The target is FlgA, a flagellar basal body P-ring formation protein from Sphingobium, possibly just one domain of it: MEGDVLVRAVSRGEILRAEDFETRAMPAAQLRFALRAEHADGMEARRTLAAGAILRASDVTQPALVRRGDAVVLTLVKGRLKITAPGKALGDGASGEAVRVVNLATSKTIDAHVLARGEVGVVAP

The starting binder is a nanobody: QVQLVESGGGLVQTGGSLRLSCAASGRTSSIYAMGWFRQAPGKEREFVSSILWDGGNTFYANSVKGRFTISRDNAKNTVYLQMNSLKAEDTAVYYCAALLEPGSGVYYPELYDYWGQGTQVTVSS

In silico complex, binder last:
């Protein structure tokens, strides 16, 4: 049975690529837990991973577009009015995910959602 | 013994949004991951999105990345799928599923242990 293993060490937060893996024979029982290279491609490592490692789903996640401490553009929409303000992210988020942000113009903490890299919007209930 | 109940399906125009919910009951402490799958008439059931119960790691099919967001509320034993920018090809019955066995089986419908009855999503122009 064949599965994929890392060919190099990968640091926490690095983006994995399919070419970072090689196919190797492995026991069928171990293969059940092994993340395939095609599914790891483009994912972010959640922890440091050693060369030769067999990855699991828990070792990867969607790449964060906003990280804690990032300067972000906070977009507020009210009817046809669109207002932007500087903000600081208080947590990590991938596209569409909720993130808490300090509005730096008002010093208030608000709930927002990730629109794009460095950009968040106000979550409408 | 886990029961899953989907809700939130319906008819929506192209470009619209829907939010699906899946409430889990029974032996929910056994859940490793929750997933959303869909099946259009005459097609195989296909992976849409999944989330790990404890770590919150998320996974998406390439066809829905950037448009769909999976989330969870572990206190309510509920998983949500926010579907934005809907297209005609998103028309399908959407199924919620629970995976009990740890590993990378989150992509594969044949490995999920429990299934809901499905909720119809129809996208029209």
């Amino acid at each position: 049975m064949e599965g994929d293993v890392l060919v190099r060490a990968v640091s926490r937060g690095e983006i994995l690529r399919a070419e970072d893996f090689e196919t190797r024979a492995m026991p069928a029982a171990q293969l059940r837990f092994a993340l395939r290279a095609e599914h790891a491609d483009g994912m972010e490592a959640r922890r440091t991973l050693a060369a030769g490692a067999i990855l699991r789903a828990s070792d990867v996640t969607q790449p964060a577009l906003v990280r804690r401490g990032d300067a972000v553009v906070l977009t507020l929409v009210k009817g046809r009015l669109k207002i932007t303000a500087p903000g600081k992210a208080l947590g990590d988020g991938a596209s569409g995910e909720a993130v808490r942000v300090v509005n730096l113009a008002t010093s208030k903490t608000i709930d927002a959602h990730v629109l794009a890299r460095g950009e968040v919007g106000v979550v409408a209930p | 013994q886990v029961q899953l109940v989907e809700s939130g399906g319906g008819l929506v125009q192209t470009g619209g949004s829907l939010r699906l919910s899946c409430a889990a009951s029974g032996r929910t402490s056994s859940i490793y991951a929750m997933g959303w799958f869909r099946q259009a008439p005459g097609k195989e059931r296909e992976f849409v999105s999944s989330i790990l119960w404890d770590g919150g790691n998320t996974f998406y099919a390439n066809s829905v990345k950037g448009r769909f967001t999976i989330s969870r509320d572990n206190a309510k034993n509920t998983v949500y799928l926010q579907m934005n920018s809907l297209k005609a090809e998103d028309t399908a019955v959407y199924y919620c599923a629970a995976l009990l066995e740890p590993g990378s089986g989150v992509y594969y419908p044949e490995l999920y242990d429990y299934w809901g009855q499905g909720t119809q999503v129809t996208v029209s122009s």

The site on the target combines helical residues (Arg32, Phe33, His39, Ala57, Ser58), loop residues (Leu35, Arg46, Arg56, Val60, Gln62) and Met43 on a strand. The nanobody meets it mainly through two loops, CDR2 and CDR3. Numbering is sequential along each chain and follows no antibody scheme. All structures and binding effects here are computed rather than measured, so they may be mistaken. Each round makes swaps in the parent, the best design so far.

The first round swaps S104W and Y107N in CDR3, and predicted binding is much lower. The parent's Ser104 hydrogen-bonds to the backbone of target Phe33, Leu35 and Ala57, while Tyr107 rests against target His39. The variant has no reliable placement. Tryptophan may be too bulky so near the target's backbone, though losing the tyrosine ring could also matter.

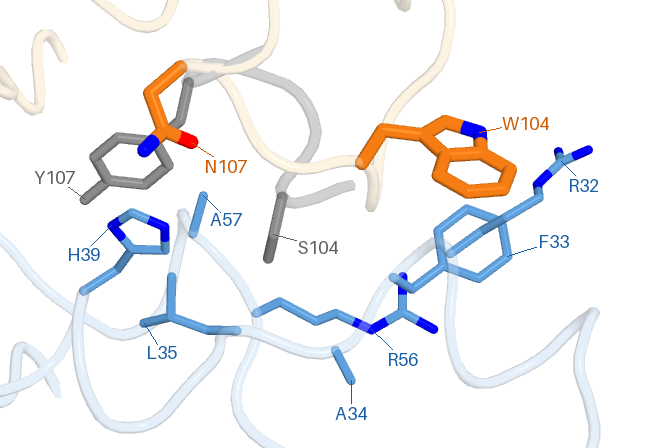
S104W and Y107N are laid onto the parent's pose near target Phe33, Leu35 and His39, with old side chains gray, new ones orange and target residues blue. These views use one predicted model apiece and draw its polar contacts as dashes; the description keeps to bonds found in a majority of the models.

With N57K and T58P in CDR2, modelled binding is far weaker than the parent's, and the pose becomes uncertain. Binder Asn57 hydrogen-bonds to target Arg46 and the backbone of target Ala57, Ser58 and Val60, and binder Thr58 makes a backbone hydrogen bond to target Gln62. Lysine probably cannot reproduce the amide's network and brings positive charge near an arginine, while proline constrains the backbone.

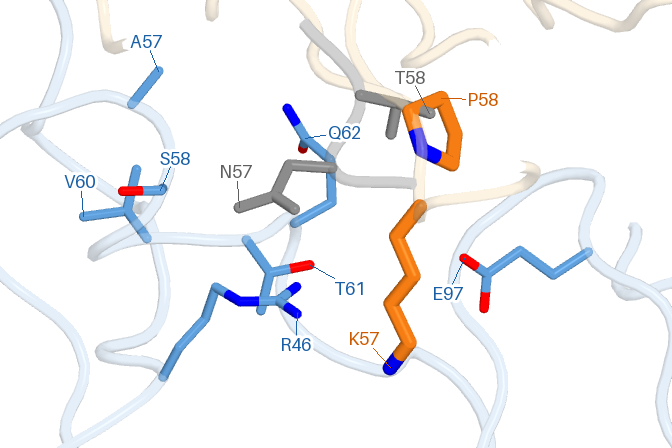
N57K and T58P are shown with target Arg46, Ala57, Ser58, Val60 and Gln62.

Together, L52M and G55D sharply reduce predicted affinity. In the parent's CDR2, Leu52 lies against target Ser58 and the backbone of Gly55 hydrogen-bonds to target Arg46. Aspartate near arginine sounds attractive, yet no dependable pose emerges, and the contacts do not explain why.

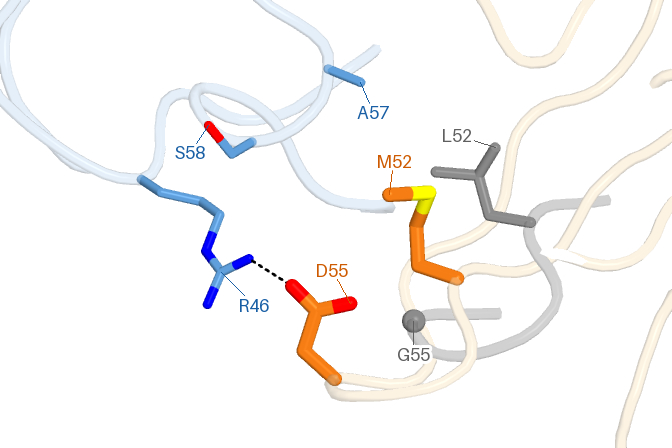
L52M and G55D are shown with target Arg46, Ala57 and Ser58.

Swapping S104L and Y107D seems to diminish affinity greatly, leaving the modelled complex unsettled. Leucine has no hydroxyl to offer the target's backbone, and aspartate lacks the broad ring that meets target His39. Either loss could be responsible.

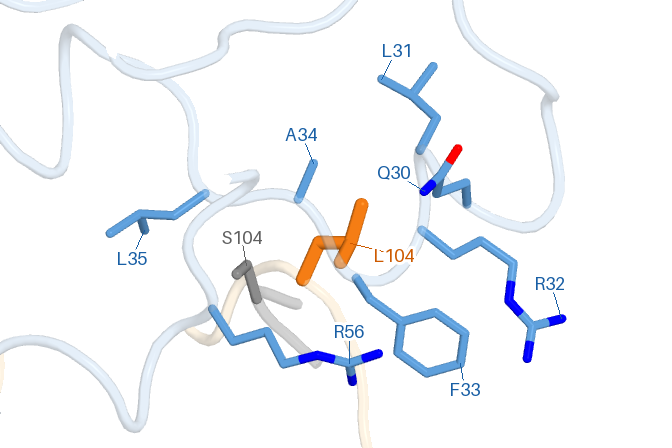
S104L is laid onto the parent's pose beside target Arg32, Phe33 and Leu35.

For T58W with F59I, computed binding is much lower, with no trustworthy pose. The parent's Phe59, in CDR2, sits on a hydrophobic patch of target Met43, Ala57 and Val60. Isoleucine is also hydrophobic but may cover it poorly, and tryptophan adds considerable bulk beside target Gln62.

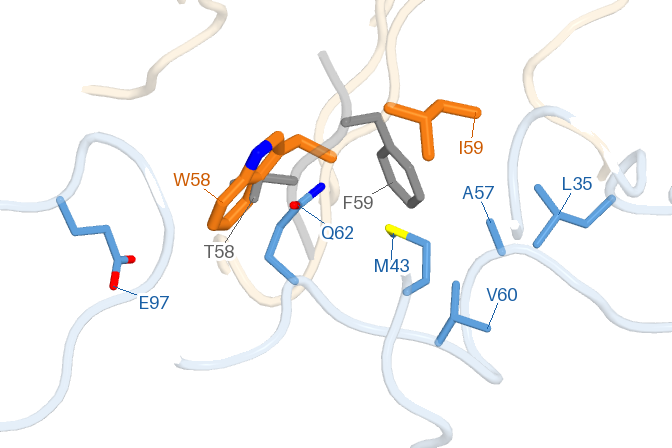
T58W and F59I are shown with target Met43, Ala57, Val60 and Gln62.

The next round pairs L99D with P102L in CDR3, and predicted binding falls far below the parent's. Binder Leu99 has no consistent target contact and Pro102 only grazes target Phe33, so lost contacts hardly explain the uncertain pose. The swaps may instead disturb the loop's shape.

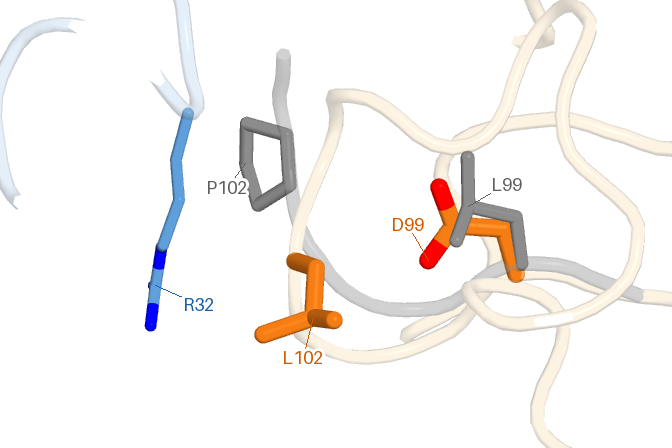
L99D and P102L are laid onto the parent's pose near target Arg32.

Combining S104N and Y107R strongly reduces modelled affinity, and the variant finds no convincing position. Asparagine can hydrogen-bond as serine does, but it may need more room than the target's backbone allows. Arginine, meanwhile, replaces an aromatic ring with positive charge on an already arginine-rich surface.

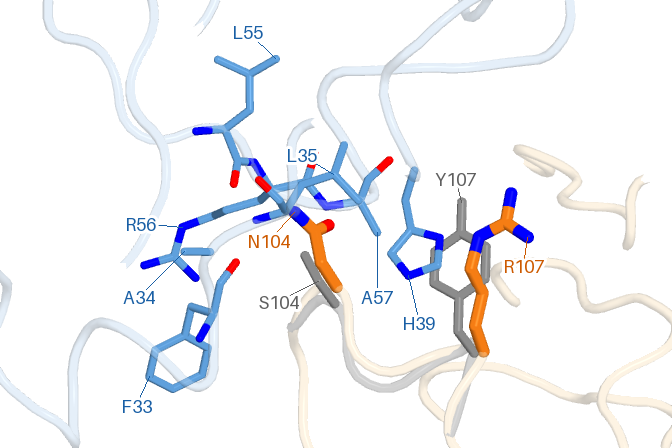
S104N and Y107R are laid onto the parent's pose near target Phe33, Leu35, His39 and Arg56.

The swaps G55A and P102E seem to enhance affinity in the model. Binder Ala55 keeps the backbone hydrogen bond to target Arg46. Where proline only brushed target Phe33, Glu102 forms a salt bridge with target Arg56. That charge pair is a plausible source of the gain, although neither swap is tested alone. Both carry forward into the new parent.

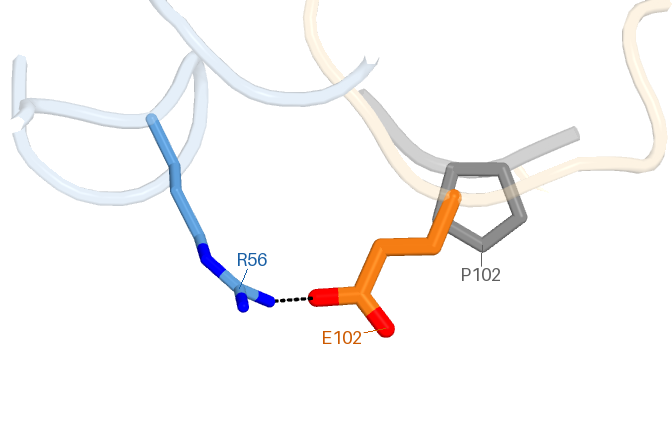
P102E is shown with target Arg56.

For A55V with G103N, predicted binding is higher. Binder Val55 gives up the hydrogen bond to target Arg46 and only skims it. In CDR3, Gly103 had slight contact with target Arg32, Phe33 and Ala57, whereas Asn103 has a side chain to lay against Arg32.

Elsewhere, binder Leu52 gains packing on target Ala57, Phe59 on target Leu35, and Glu102 on target Phe33, while Ser104 loses its bond to the Leu35 backbone. Closer packing overall may outweigh the lost bonds, but the credit belongs to the pair. This variant becomes the parent.

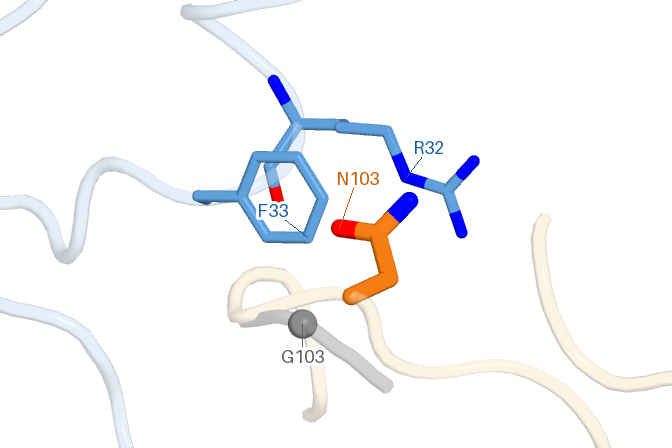
G103N is shown with target Arg32 and Phe33.

With L52I and S104E, modelled binding is far weaker than this parent's, and the pose is doubtful. Binder Ser104 is now nestled among target Phe33, Leu35, Arg56 and Ala57, bonding to the backbone of Arg32, Phe33 and Ala57. Glutamate probably fits poorly there despite the nearby arginines. Isoleucine's different branching could also upset binder Leu52's fit against target Ala57 and Ser58.

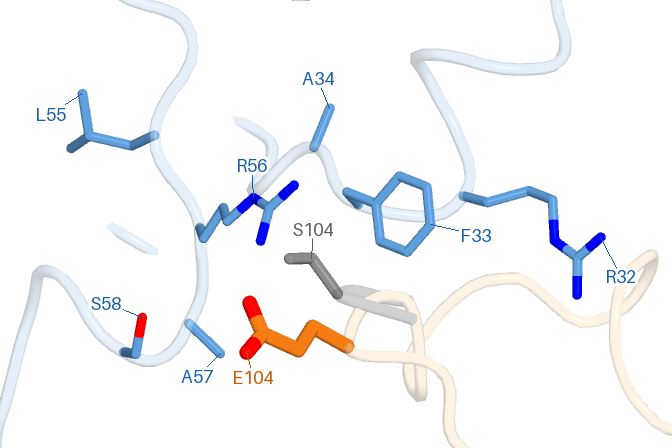
S104E is shown with target Arg32, Phe33, Arg56 and Ala57.

The pair F59T and Y107T brings a large drop in predicted affinity and no reliable pose. In this parent, Phe59 covers target Leu35, Met43, Ala57 and Val60. Tyr107 contacts target Leu35, Arg36 and His39 and hydrogen-bonds to the Arg36 backbone. Threonine is probably too short to stand in for either ring.

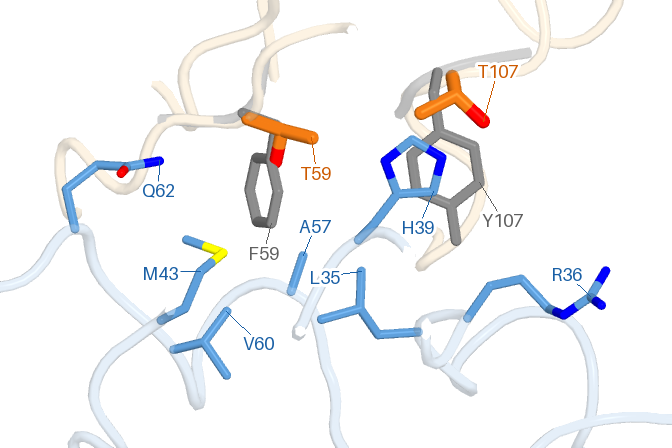
F59T and Y107T are laid onto the parent's pose near target Leu35, Arg36, His39, Met43 and Val60.

Swapping F59V and E102D seems to diminish affinity steeply, and the model cannot place the variant with confidence. Valine offers the hydrophobic patch less surface. Aspartate keeps the charge of binder Glu102 but is one carbon shorter, so it might struggle to reach target Arg56.

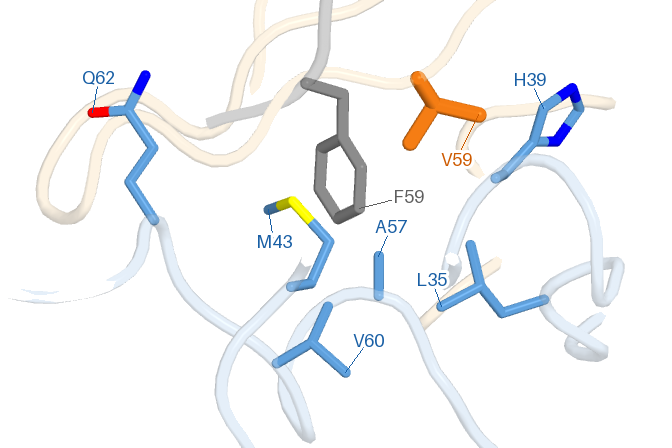
F59V is shown with target Leu35, Met43, Ala57 and Val60.

For E101I with S104G, computed binding is much lower. Binder Ile101 still touches target Arg32 but cannot make glutamate's salt bridge. Gly104 keeps the backbone-to-backbone bond with Arg32, yet loses serine's packing and its bonds to target Phe33 and Ala57. A pose survives, suggesting that merely fitting is not enough.

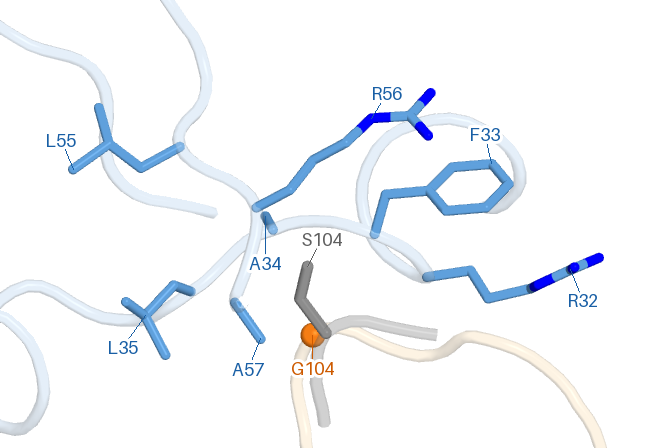
S104G is shown with target Arg32, Phe33, Leu35, Arg56 and Ala57.

The variant carrying N57Y and F59L is predicted to bind far more weakly than the parent, with an unresolved pose. Tyrosine is unlikely to match the compact hydrogen-bond network of binder Asn57, and leucine lacks phenylalanine's flat face for the hydrophobic patch.

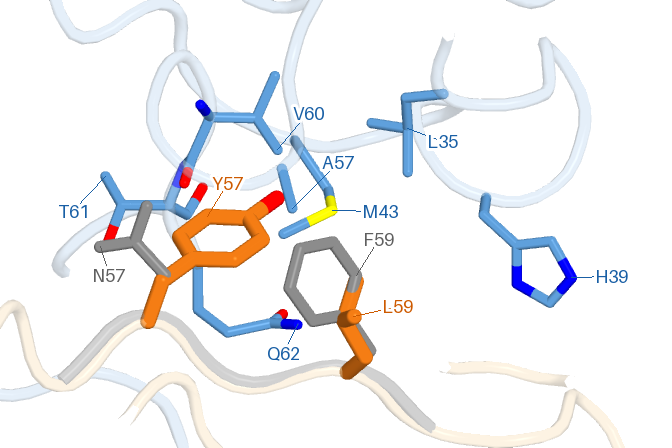
N57Y and F59L are laid onto the parent's pose near target Leu35, Met43, Ala57 and Val60.

Together, L52F and S104V greatly reduce modelled affinity and leave no credible pose. Phenylalanine may crowd target Ala57 and Ser58. Valine, though fairly small, is branched and has no hydroxyl for the target's backbone.

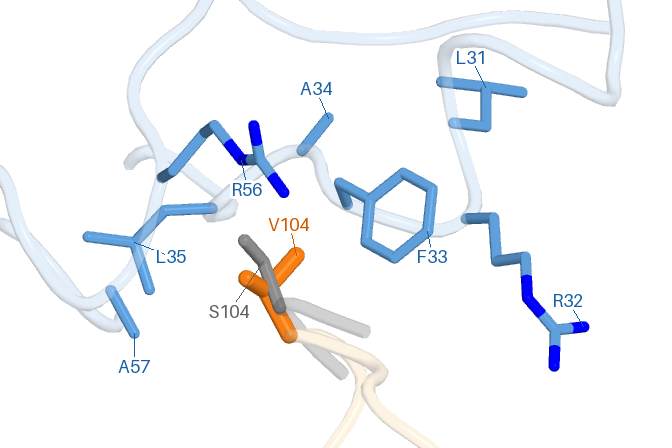
S104V is shown with target Arg32, Phe33, Leu35 and Ala57.

The best design overall comes from the ninth round and differs from the start by G55V, P102E and G103N. It has a confidently modelled interface and far better predicted binding than the starting nanobody: QVQLVESGGGLVQTGGSLRLSCAASGRTSSIYAMGWFRQAPGKEREFVSSILWDVGNTFYANSVKGRFTISRDNAKNTVYLQMNSLKAEDTAVYYCAALLEENSGVYYPELYDYWGQGTQVTVSS

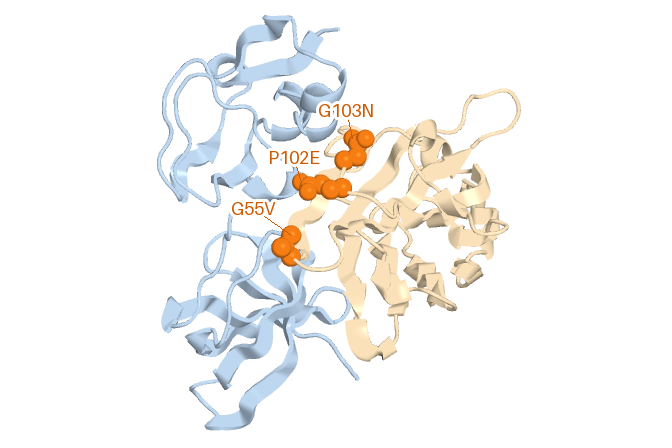
The final complex is shown with the target pale blue, the binder pale orange and the side chains that differ from the start as orange spheres.

Because every swap comes paired, lessons about single positions are inferences. In CDR3, the predictions favor glutamates at 101 and 102 to meet target Arg32 and Arg56, with Asn103 resting on Arg32. They favor a small hydroxyl side chain at 104 against the target's backbone, and tyrosine at 107 across target Leu35, Arg36 and His39.

In CDR2, they favor Asn57 for hydrogen bonds, Phe59 for the hydrophobic patch, Leu52 against target Ala57 and Ser58, and Thr58 kept beside target Gln62. Binder position 55 accepts alanine or valine. The changes to avoid, on these predictions, are replacing Ser104 or Asn57, trading the rings at 59 and 107 for nonaromatic side chains, and adding acidic residues simply because an arginine is near, since charge appears to help only where it also fits.